# A nanobody against 8-oxo-dGTP diphosphatase

The target is an 8-oxo-dGTP diphosphatase from Alphaproteobacteria.

Target sequence: MKVVAAILVYKEKILAFKRPFSSSNKHLSSKYEFPGGKIKNNELAIHAIRRELNEELEIDIENFKKYYETTFNYPEFKVDLTFYVSKIENLNFNLNAHTEYKLMTIKNLKNLDWLEADYEIIKHLEENGIDEYLS

Starting nanobody, numbered sequentially along the chain: QVQLVESGGGLVQPGGSLRLSCAASGSSWRVNAMGWYRQAPGEQRESVASMLDDGRTRYADSVKGRFTISRDNAKNTVALQMNSLKPEDTAVYYCHANFIGEEIMIRYWGQGTQVTVSS

All structures and binding effects described here are computed, and none has been measured.

## CDR3 and the target's loop and strands

The first mutant changes binder Asn98 to Asp. This CDR3 asparagine hydrogen-bonds to Asn94 in a target loop. Predicted binding is weaker than for the starting design, which remains the baseline. The mutant has no reliable pose, but the site plausibly prefers a neutral amide, which can both donate and accept hydrogen bonds.

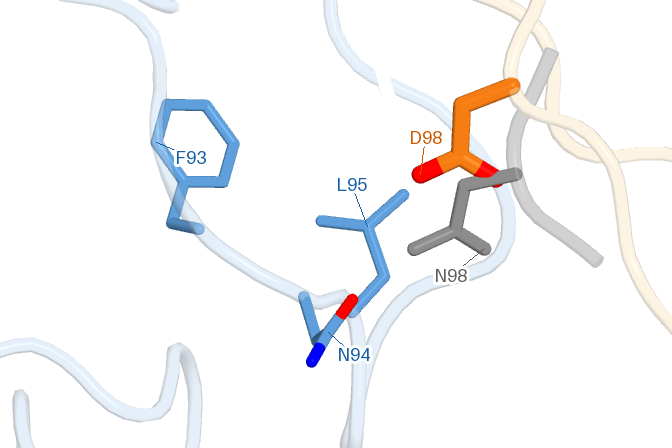
Binder Asn98 to Asp near target Phe93, Asn94 and Leu95, with the old side chain gray, the new one orange and target residues blue. In every panel, a dashed line is a polar contact in that particular model; the text goes by what most predictions agree on, which may be fewer bonds.

Further along CDR3, the substitution is Arg107 to Ile. The arginine lies against target Leu95, hydrogen-bonds to the backbone of target Leu95 and His98, and pairs its main chain with target Thr99. The result is weaker predicted binding. No dependable pose emerges, perhaps because isoleucine offers no side-chain donors for the target backbone.

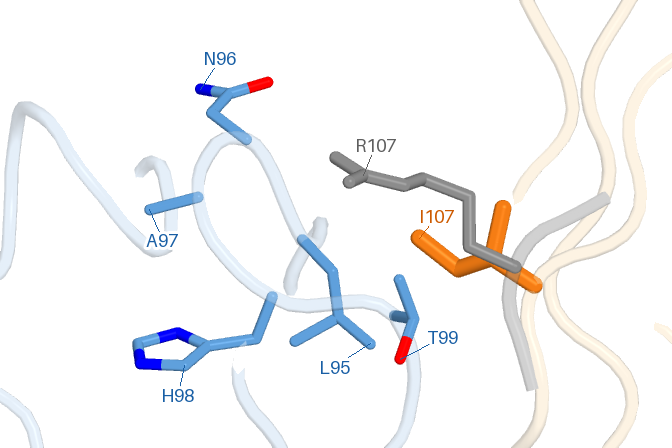
Binder Arg107 to Ile beside target Leu95 through Thr99.

Binder Glu103 to Asp shortens a CDR3 residue that forms a salt bridge with target Lys13 and a main-chain hydrogen bond with target Leu103. Predicted binding is stronger, and this mutant becomes the baseline. Aspartate keeps both interactions and also packs against Leu103. Its shorter side chain may hold the same charge in place with less flexibility to lose.

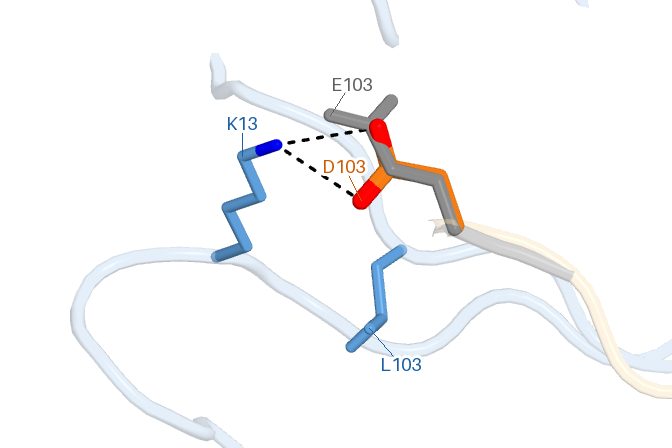
Binder Glu103 to Asp with target Lys13 and Leu103.

Binder Ile100 to Lys puts a charge where CDR3 rests on target Leu91. The model predicts stronger binding, so Lys100 joins Asp103 in the baseline. Lysine still touches Leu91, while binder Arg107 loses its bond to the target His98 backbone. These contacts do not explain the gain, although lysine can pack with its hydrocarbon stem while leaving its charge in water.

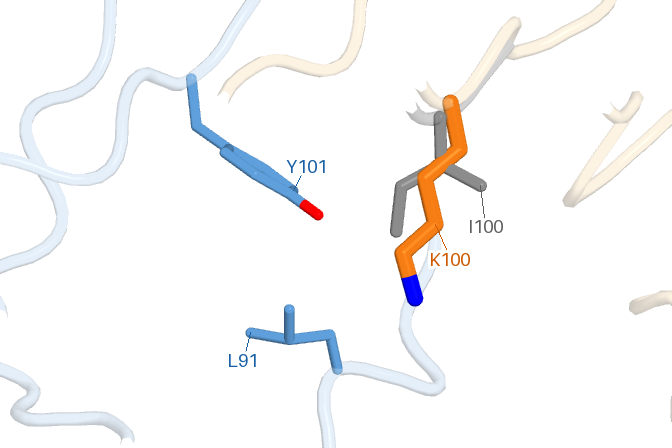
Binder Ile100 to Lys with target Leu91 and Tyr101.

Binder Asn98 to Arg alters a residue that now touches target Leu95 as well as bonding to Asn94. Predicted binding is far weaker, and the complex cannot be placed with confidence. Together with the aspartate mutant, this suggests that the site suits a compact, neutral polar group better than either charge.

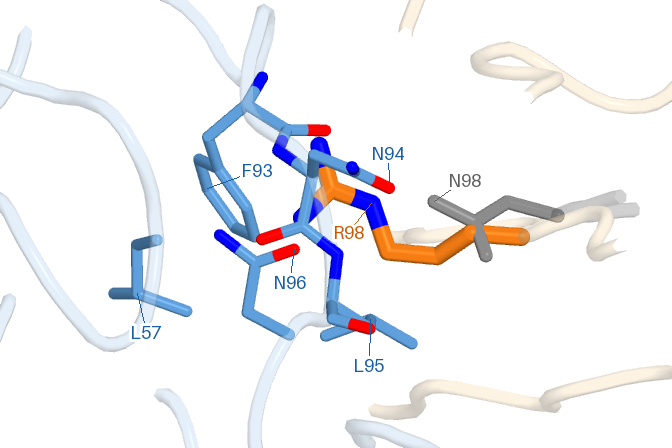
Binder Asn98 to Arg, overlaid on the baseline pose, near target Leu57 and Phe93 through Asn96.

## The CDR2 arginines

In CDR2, Arg58 to Tyr replaces a residue that packs against target Glu58 and hydrogen-bonds to both the side chain and backbone of Asn54, in a target helix. Binding is predicted to be weaker. Tyrosine preserves the Glu58 contact but neither bond to Asn54. Arginine's reach and multiple donors probably matter here, and its charge may suit the nearby glutamate.

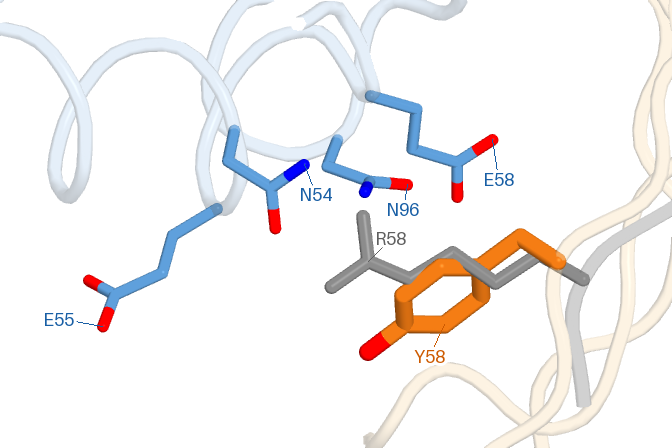
Binder Arg58 to Tyr with target Asn54, Glu55, Glu58 and Asn96.

Binder Arg56 hydrogen-bonds to the backbone of target Glu58 and Asn92, and the next mutant changes Arg56 to His. Much weaker predicted binding follows. Histidine makes no lasting contact with the target, presumably because it is too short to bridge the two loop segments.

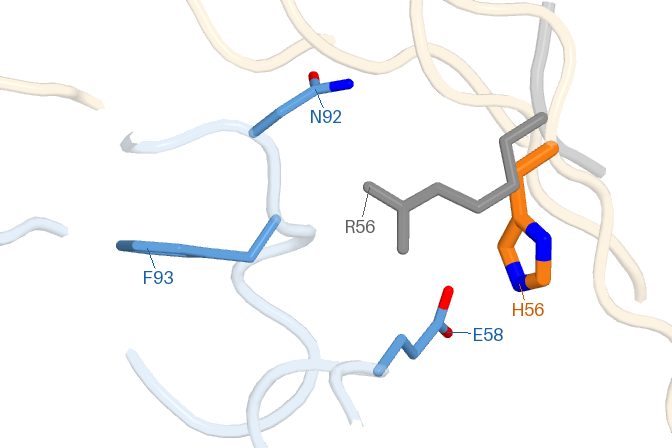
Binder Arg56 to His with target Glu58, Asn92 and Phe93.

## Along the target strand

Binder Ile104 to Tyr enlarges a CDR3 side chain that lies against target Lys102, between two binder residues that pair with the target's main chain. Predicted binding is far weaker. Tyrosine still packs against Lys102, so the contacts leave the loss unexplained. One possibility is that compact isoleucine better supports the local backbone shape.

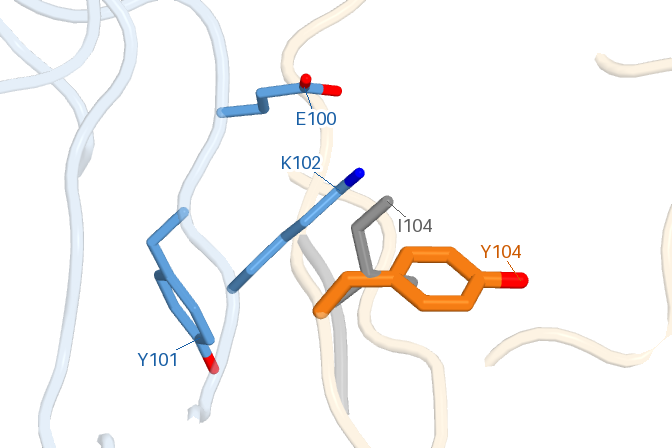
Binder Ile104 to Tyr beside target Glu100, Tyr101 and Lys102.

Binder Ile106 to Asn changes a CDR3 residue that only grazes target Thr99 and Glu100. This mutant's predicted binding is much weaker, and its pose is uncertain. Isoleucine branches at its beta carbon and favors extended strands, so it may help align its neighbors, binder Met105 and Arg107, with the target strand.

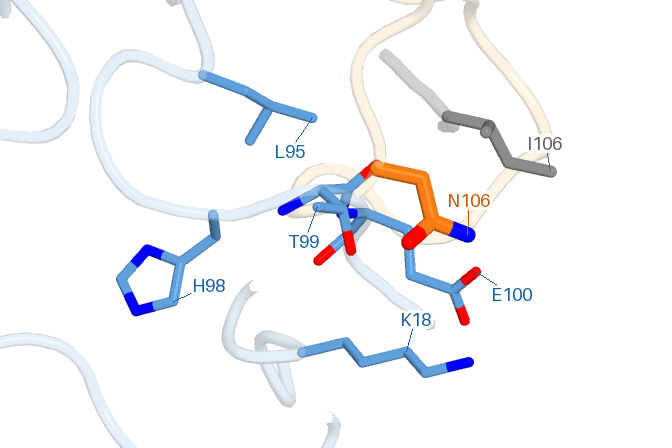
Binder Ile106 to Asn, overlaid on the baseline pose, near target Lys18, Leu95, His98, Thr99 and Glu100.

## Around target Phe93 and Glu100

Back in CDR2, Leu52 to Pro replaces a side chain that packs against target Asn92 and Phe93. Predicted binding becomes far weaker. Proline merely brushes Asn92, and the hydrogen bond from binder Asn32 shifts from the backbone of target Phe93 to that of Leu91. Lost packing and a constrained binder backbone are both plausible causes.

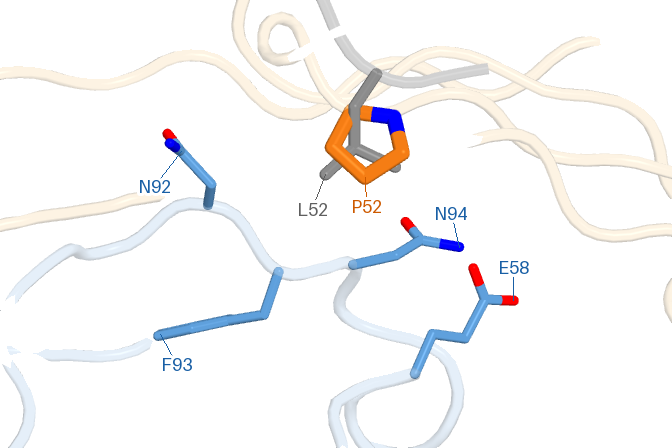
Binder Leu52 to Pro with target Glu58, Asn92, Phe93 and Asn94.

Binder Leu52 to Phe places an aromatic ring against the same two target residues. Here too, binding is predicted to be much weaker. The ring touches target Asn92, Phe93 and Asn94, and binder framework residues Tyr37 and Ser47 gain contacts. However, binder Asn32 loses its bond to Phe93, and binder Ala33 and Asn98 lose packing against target Asn94 and Leu95, respectively. Both substitutions disturb neighboring contacts, suggesting that leucine's particular size and shape seat this loop.

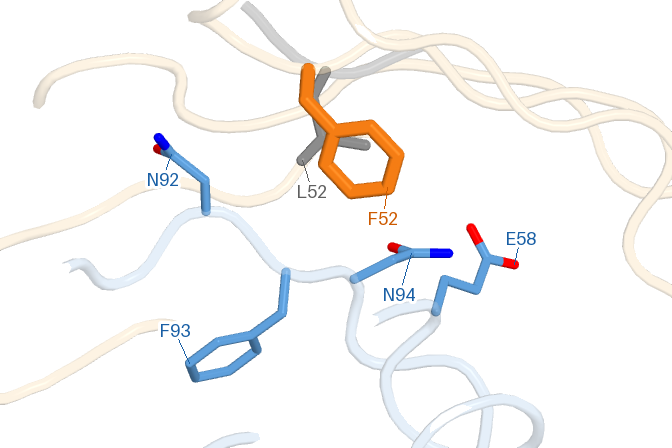
Binder Leu52 to Phe with target Glu58, Asn92, Phe93 and Asn94.

Binder Ile106 to Thr introduces a hydroxyl at the light contact with target Thr99 and Glu100. The prediction is weaker binding, though the drop is smaller than with asparagine. Threonine hydrogen-bonds to Glu100 and binder Ile104 gains packing there, but binder Leu52 loses contact with target Asn92. Threonine's beta branch may preserve some strand character without replacing isoleucine's hydrophobic bulk.

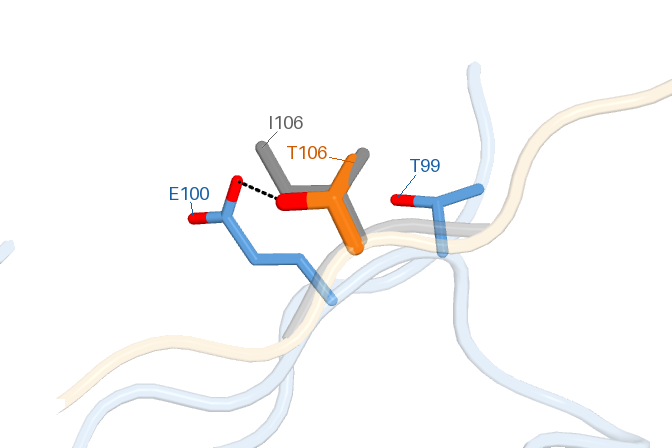
Binder Ile106 to Thr with target Thr99 and Glu100.

In CDR1, Asn32 to His changes the residue that hydrogen-bonds to the target Phe93 backbone. Predicted binding is far weaker than the baseline's. Histidine bonds to the backbone of both Leu91 and Phe93, and binder Tyr37 gains packing on target Asn96. Yet binder Ala33 and Asn98 again lose their packing against target Asn94 and Leu95, so the larger ring may displace the loop.

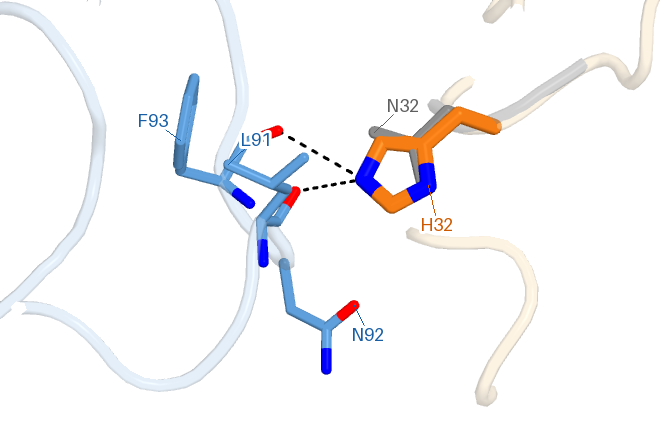
Binder Asn32 to His with target Leu91, Asn92 and Phe93.

Binder Ile106 to Gly removes the side chain that skims target Thr99 and Glu100. Binding is predicted to be far weaker, with no trustworthy pose. All three replacements fit the inference that this position needs a branched, preferably hydrophobic residue to keep CDR3 extended.

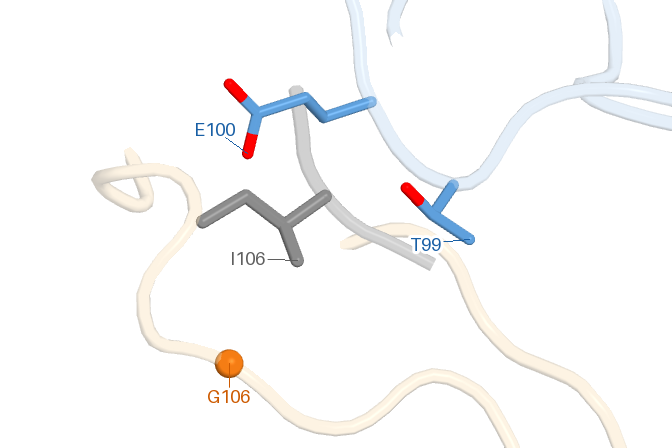
Binder Ile106 to Gly, overlaid on the baseline pose, beside target Thr99 and Glu100.

At the base of CDR3, His96 to Tyr lengthens a residue that makes only faint contact with target Asn94. Predicted binding is stronger, and the substitution enters the baseline. Tyrosine hydrogen-bonds to Asn94, and binder Arg107 gains a bond to it too. Binder Ala33 and Asn98 lose their packing, and binder Tyr37 loses a hydrogen bond to target Asn96. The fuller network around Asn94 probably outweighs these costs, which also suggests that the same packing losses do not alone explain the Phe52 and His32 results.

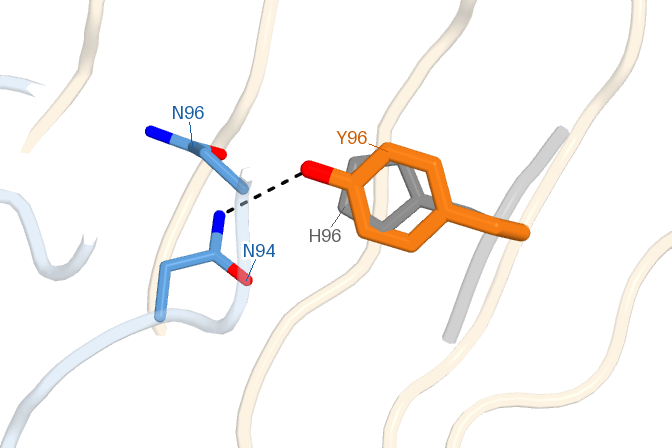
Binder His96 to Tyr with target Asn94 and Asn96.

## What the target asks of a binder

The best design combines Glu103 to Asp, Ile100 to Lys and His96 to Tyr. Its predicted binding is far stronger than the starting nanobody's, and its interface is modelled with confidence.

Final sequence: QVQLVESGGGLVQPGGSLRLSCAASGSSWRVNAMGWYRQAPGEQRESVASMLDDGRTRYADSVKGRFTISRDNAKNTVALQMNSLKPEDTAVYYCYANFKGEDIMIRYWGQGTQVTVSS

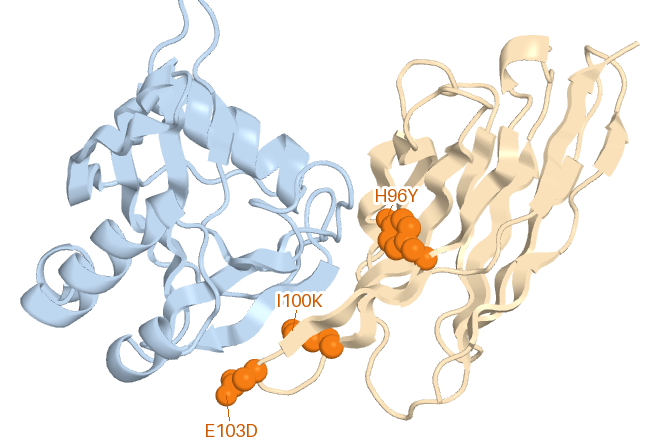
The final complex, with the target pale blue, the binder pale orange and side chains that differ from the start as orange spheres.

The predictions favor a CDR3 whose residues 103, 105 and 107 pair with the main chain of target Leu103, Tyr101 and Thr99. Short, acidic Asp103 meets target Lys13, isoleucines are preferred at 104 and 106, and Met105, never varied, packs against target Leu95 and Tyr101.

Along the target loop, they favor hydrogen bonds to Asn94 from binder Tyr96, Asn98 and Arg107, with Lys100 against target Leu91. Compact Asn32 and aliphatic Leu52 meet target Phe93, while the long donors Arg56 and Arg58 reach the target's Glu58 and Asn92 backbone and its Asn54.

The predictions argue against a charge at binder position 98, shorter replacements for the three arginines, larger rings at 32, 52 or 104, proline at 52, and polar residues or glycine at 106. An added contact is not enough by itself, since several mutants gain one while their predicted binding weakens.